Biochemist: The target is a DUF3039 domain-containing protein from Geodermatophilaceae: MSTPWTGRETTPVTLPDAEGGTTAEQMAGPLHAVPAGGEDLARVTSLCNVAVRVWGQRPFDRADADACPVCAERAGADDRTT
The starting antibody Fv, with each chain numbered sequentially, is: VH: QVQLVQSGAEVKKPGASVKLSCKASGYTFTFFLIHWVRQAPGQSLEWLGWIYPGNGWTQYSQKFQDRVTITRDTSARTSYMELSSLRSGDTAVYFCARLRVSGGSFYLAYWGKGTLVTVSS VL: DIQMTQSPDSLAVSLGERATINCKSSQSLYSEYFEENFLAWYQQKPGQPPKVLIYWASTRESGVPDRFSASGSGTDFTLTISSLQAADVAVYYCHQYLSELNTFGQGTKVEIK

Structural biologist: Every structure and binding outcome here is computed, not measured.

Biochemist: With tyrosine in place of heavy Phe32 and phenylalanine in place of heavy Leu33, would the antibody hold on more firmly?

Structural biologist: No, far less firmly, by prediction. Leu33 packs against the target's helical Pro69 and Glu73, while Phe32 only grazes the target. The mutant finds no reliable pose. Crowding at 33 is plausible, but the two changes can't be separated.

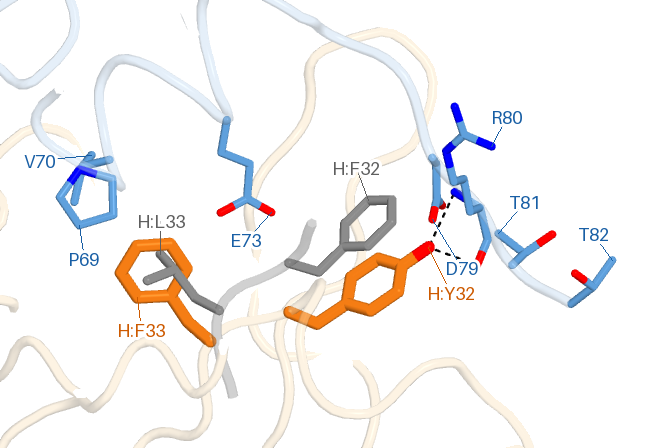
Heavy Tyr32 and Phe33 near target Pro69 and Glu73, with old side chains gray, new ones orange and target residues blue. Here and below, any dashes link polar atoms that lie close in one sampled model; only those that persist from model to model count as bonds in the text.

Biochemist: Suppose we put glutamine in place of heavy Phe31. What happens?

Structural biologist: Binding likely improves. Phenylalanine makes no lasting contact, whereas glutamine brushes target Arg62, Glu73 and Ala77. A polar side chain probably suits this charged edge better. This becomes the parent sequence.

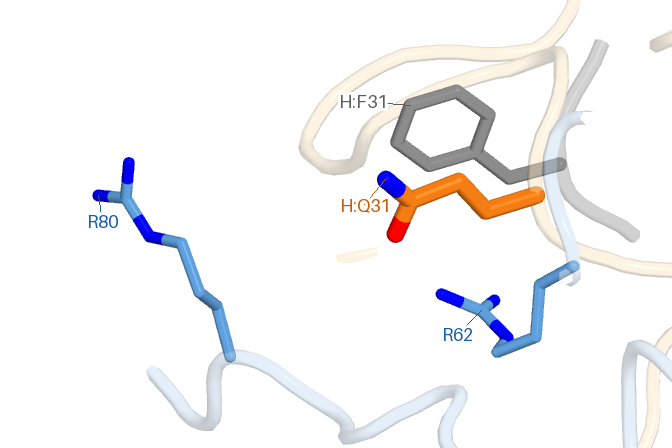
Glutamine replacing heavy Phe31, with target Arg62 and Arg80.

Biochemist: Does glutamate in place of heavy Arg100 weaken the interaction?

Structural biologist: No, it is essentially unaffected in the model. Arginine only skims target Asp79 and Thr81, and glutamate makes no consistent contact, so the charge here seems to matter little.

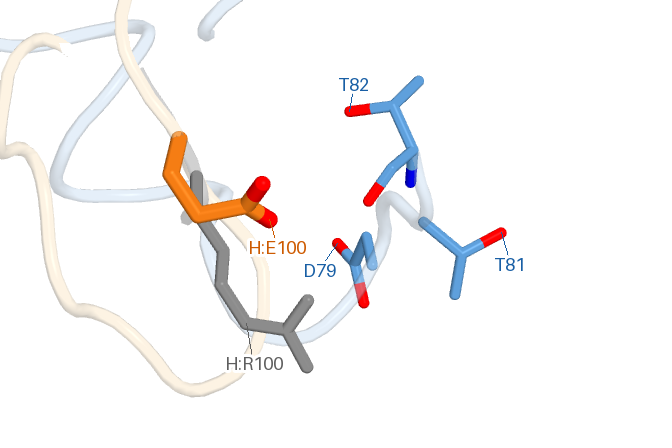
Glutamate replacing heavy Arg100, with target Asp79, Thr81 and Thr82.

Biochemist: Does asparagine in place of heavy Arg100 make a weaker binder?

Structural biologist: No, predicted binding is about the same. Asparagine also loses those faint contacts. Heavy Gln31 gains a backbone hydrogen bond to target Arg80, but heavy Phe32 and Tyr52 lose packing. We keep arginine.

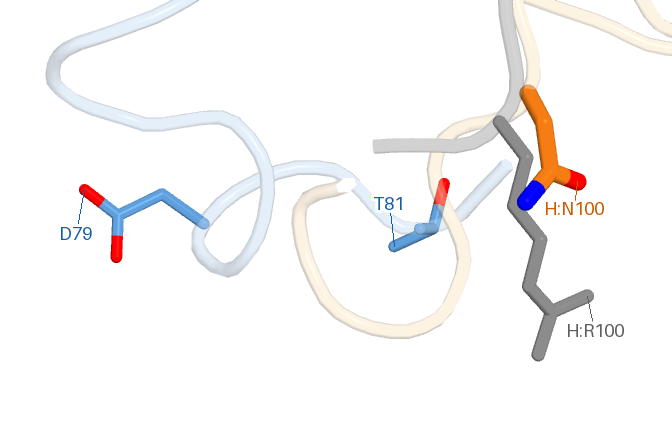
Asparagine replacing heavy Arg100, with target Asp79 and Thr81.

Biochemist: Is proline in place of heavy Ser102 an upgrade?

Structural biologist: More of a sidegrade, as modelled. Serine grazes target Asp78 and Asp79, and proline grazes Thr82. Neither grips the target's tail, and serine stays.

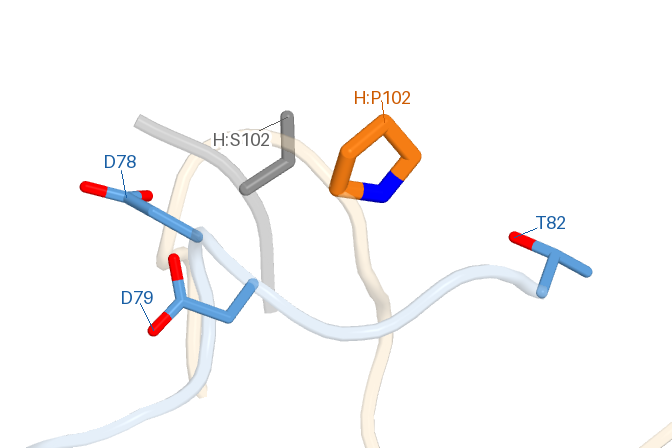
Proline replacing heavy Ser102, with target Asp78, Asp79 and Thr82.

Biochemist: Would aspartate in place of heavy Gln31 help or hurt?

Structural biologist: Neither, the prediction says. Aspartate still brushes target Glu73 and Ala77 but loses the touch on Arg62, so its charge finds no salt bridge. Glutamine stays.

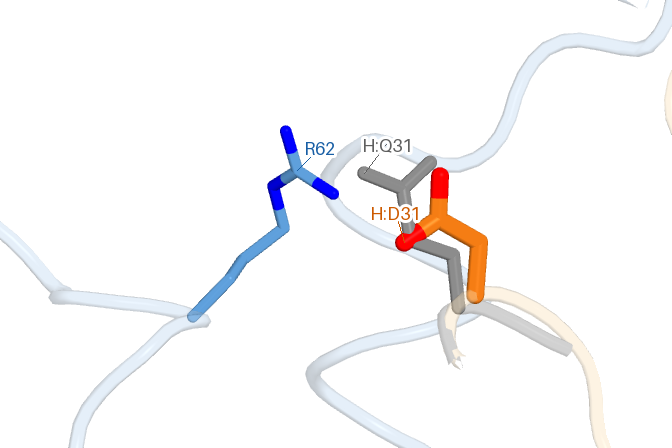
Aspartate replacing heavy Gln31, with target Arg62.

Biochemist: Would asparagine in place of heavy Gln31, plus alanine in place of light Glu61, give a firmer hold?

Structural biologist: Yes, a firmer one is predicted. Asparagine brushes the same target residues as glutamine, and light 61 has no stable contact before or after. The contacts don't explain the gain, and neither change can take the credit alone. Both enter the parent sequence.

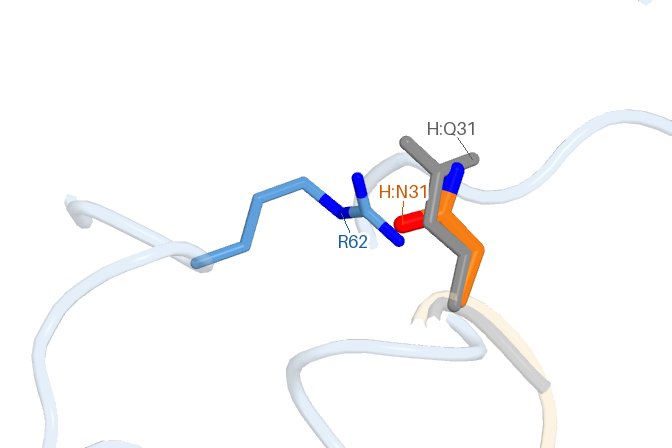
Asparagine replacing heavy Gln31, with target Arg62.

Biochemist: Suppose we introduce glutamine in place of heavy Leu99, in CDR-H3.

Structural biologist: Predicted binding falls sharply. Leucine only skims target Glu73 and Asp79. Glutamine hydrogen-bonds to Glu73, but heavy Phe32 loses target Ala77 and Asp79, and heavy Leu33 loses Pro69. I infer that leucine helps position its neighbors.

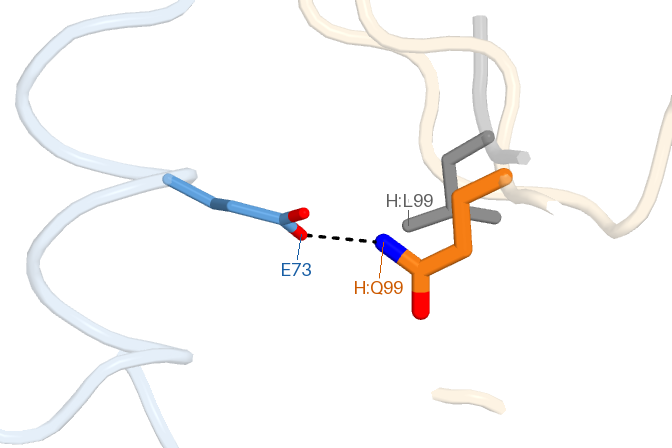
Glutamine replacing heavy Leu99, with target Glu73.

Biochemist: Does glutamine in place of heavy Val101 weaken the interaction?

Structural biologist: Yes, in the model it does. Valine packs against target Glu73 and Ala77 while its backbone bonds to Asp79. Glutamine adds hydrogen bonds to the backbone of the first two but gives up packing on Glu73, and heavy Leu33, Tyr52 and Asn55 lose contacts. Compact valine may fit more easily here.

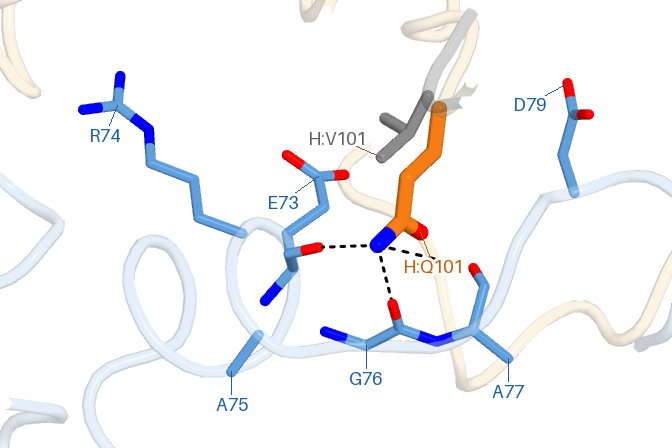
Glutamine replacing heavy Val101, with target Glu73, Ala77 and Asp79.

Biochemist: Does glutamine in place of both heavy Leu99 and Val101 make a weaker binder?

Structural biologist: Yes, much weaker by prediction. Gln99 again bonds to target Glu73, but the pose shifts. Position 101 loses its packing and its backbone bonds to Asp79, and merely grazes the tail.

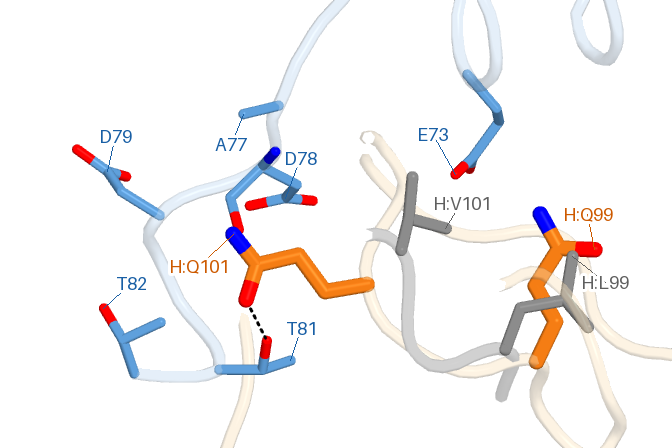
Heavy Gln99 and Gln101, with target Glu73, Ala77 and Asp79.

Biochemist: Is proline in place of heavy Phe32, with serine in place of heavy Leu99, an upgrade?

Structural biologist: No, a predicted downgrade. Proline loses the ring's packing against target Ala77 and Asp79. Serine bonds to Glu73, as glutamine does, and heavy Leu33 again loses Pro69. Either change could be responsible.

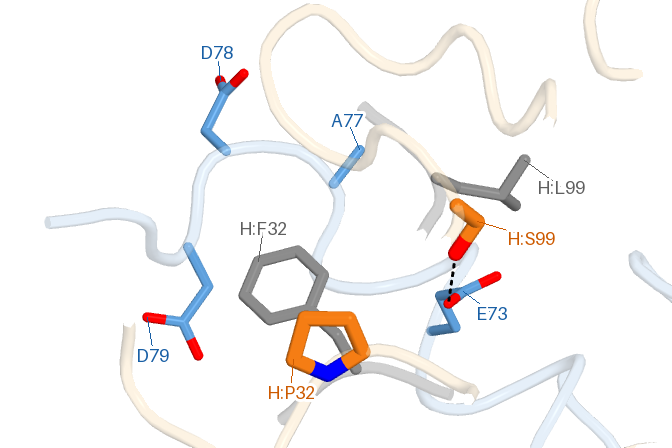
Heavy Pro32 and Ser99, with target Glu73, Ala77 and Asp79.

Biochemist: Would glutamate in place of heavy Tyr52 help or hurt?

Structural biologist: It is predicted to hurt badly. The CDR-H2 tyrosine lies against target Pro69 and Ala72, and with glutamate no dependable pose emerges. A carboxylate is probably a poor cover for that nonpolar patch.

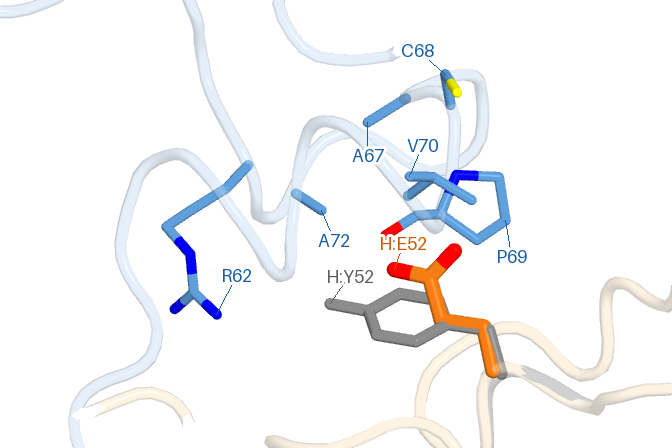
Heavy Glu52 overlaid on the parent's pose, with target Pro69 and Ala72.

Biochemist: With histidine in place of heavy Thr28 and glutamate in place of heavy Phe106, would it hold more firmly?

Structural biologist: No, less firmly, as modelled. Histidine just reaches target Thr82, where threonine had no regular contact. Phe106 packs against target Arg74, and glutamate makes no lasting contact despite the complementary charge. I suspect the lost ring, though neither change is isolated.

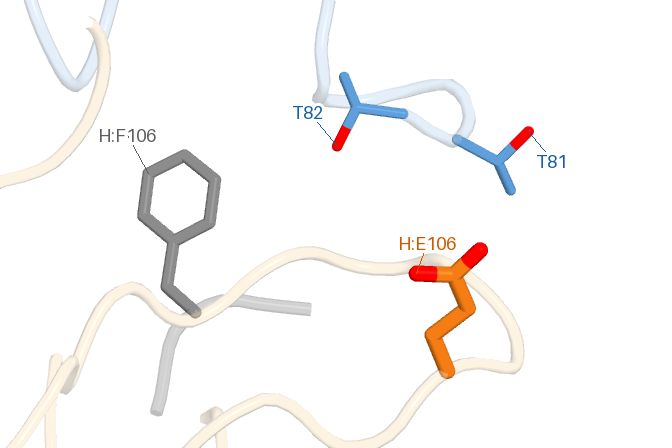
Glutamate replacing heavy Phe106, with the parent overlaid on the mutant's pose near target Thr81 and Thr82.

Biochemist: Suppose we put glycine in place of heavy Leu33.

Structural biologist: Binding is expected to weaken greatly. The backbone hydrogen bond to target Glu73 survives, but the packing against Pro69 and Glu73 goes. The side chain seems to fill space that matters.

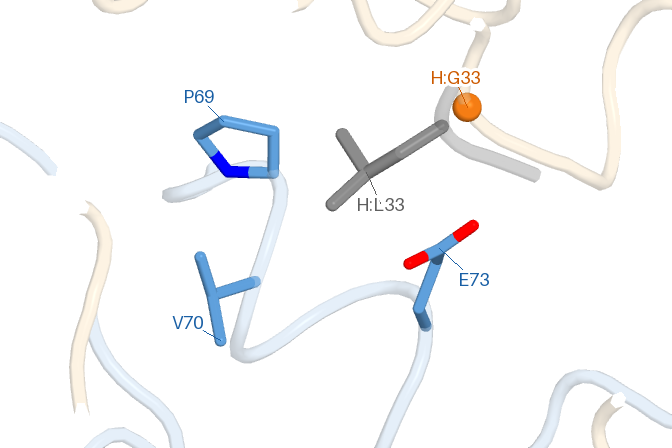
Glycine replacing heavy Leu33, with target Pro69, Val70 and Glu73.

Biochemist: Does tryptophan in place of light Tyr97 weaken the interaction?

Structural biologist: No, it is predicted to tighten. Both CDR-L3 residues bond to target Arg74 through their backbone, so the contacts don't reveal why. The larger ring might steady the loop. Tryptophan joins the parent sequence.

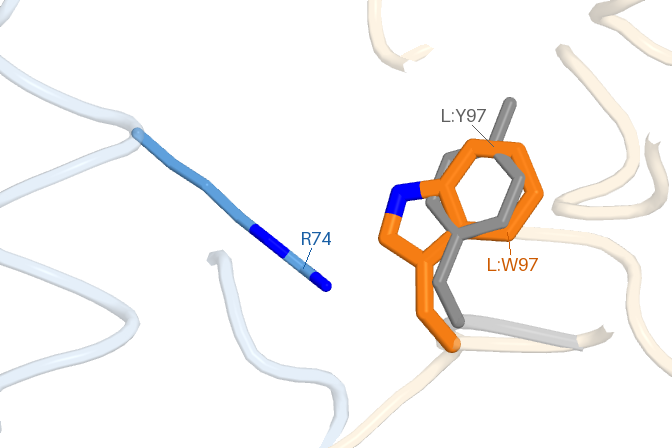
Tryptophan replacing light Tyr97, with target Arg74.

Biochemist: Do glutamine in place of heavy Val101 and arginine in place of heavy Ser102 make a weaker binder?

Structural biologist: No, computed binding hardly moves. Glutamine trades valine's packing for hydrogen bonds to the backbone of target Glu73 and Ala77, and both backbone bonds to Asp79 remain. Arginine, like serine, only grazes Asp78 and Asp79. Either it or the newer parent may offset glutamine's earlier cost. Neither change is kept.

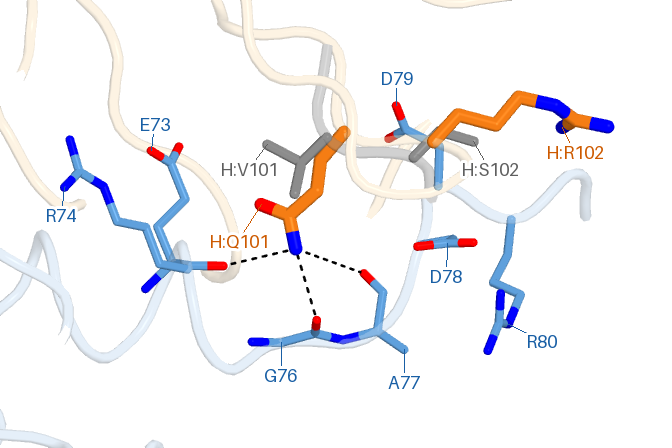
Heavy Gln101 and Arg102, with target Glu73, Ala77, Asp78 and Asp79.

Biochemist: Is histidine in place of light Leu98 an upgrade?

Structural biologist: A predicted sidegrade. Histidine keeps leucine's packing against target Asn49 and its backbone bond to Arg74. It adds a backbone bond to Asn49 without evident benefit, so leucine stays.

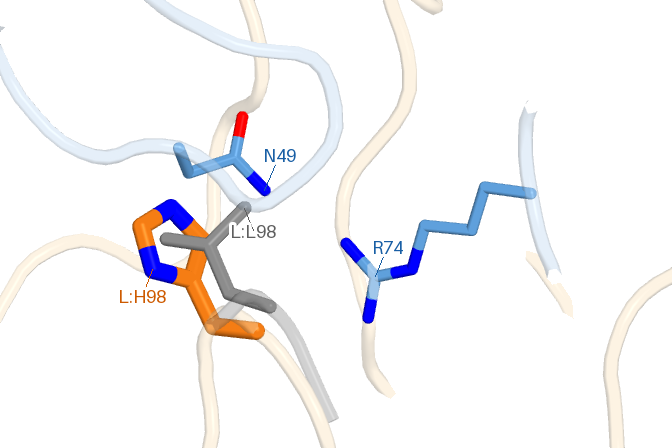
Histidine replacing light Leu98, with target Asn49 and Arg74.

Biochemist: On the current parent sequence, would glutamine in place of heavy Leu99 help or hurt?

Structural biologist: Hurt, and severely, in the prediction. Glutamine again turns a faint touch on target Glu73 into a hydrogen bond, but heavy Leu33 loses both its packing and its bond there, and heavy Phe32 loses Ala77. The new bond seems to come at the neighbors' expense.

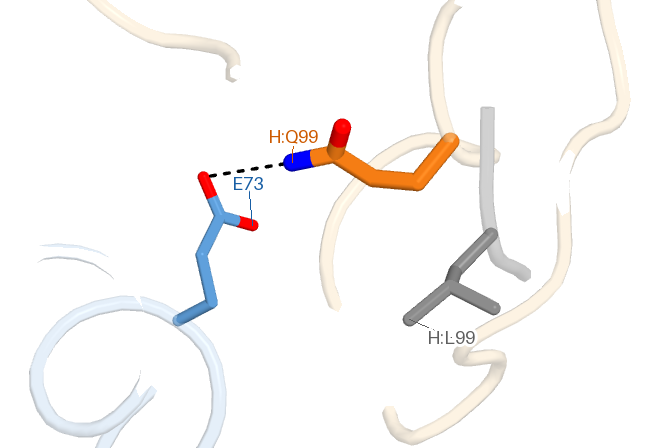
Glutamine replacing heavy Leu99, with target Glu73.

Biochemist: Which design comes out best?

Structural biologist: The one with heavy Asn31, light Ala61 and light Trp97. It is predicted to bind far better than the start, with moderate confidence in the interface: VH: QVQLVQSGAEVKKPGASVKLSCKASGYTFTNFLIHWVRQAPGQSLEWLGWIYPGNGWTQYSQKFQDRVTITRDTSARTSYMELSSLRSGDTAVYFCARLRVSGGSFYLAYWGKGTLVTVSS VL: DIQMTQSPDSLAVSLGERATINCKSSQSLYSEYFEENFLAWYQQKPGQPPKVLIYWASTRASGVPDRFSASGSGTDFTLTISSLQAADVAVYYCHQWLSELNTFGQGTKVEIK

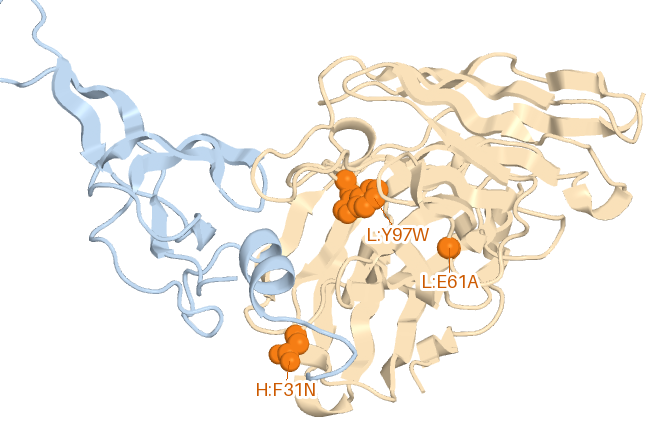
The final complex, with the target pale blue, the antibody pale orange and changed side chains as orange spheres.

Biochemist: So what does this target want from a binder?

Structural biologist: The predictions favor nonpolar cover for its helix from Pro69 to Arg74. Heavy Leu33, Trp50, Tyr52 and Trp57 gather around target Pro69. Heavy Phe106 and light Phe34 and Phe38 pack against target Arg74, which also bonds to the backbone of light 97 and 98. Heavy Phe32 and Val101 hold the loop at target Ala77 and Asp79, where heavy Arg98 adds a salt bridge.

They also favor a polar residue at heavy 31, leucine at heavy 99 and tryptophan at light 97, while heavy 100 and 102 and light 98 tolerate the changes tried. They argue against emptying heavy 33, putting an acid at heavy 52, or trading nonpolar side chains for hydrogen bonds to target Glu73.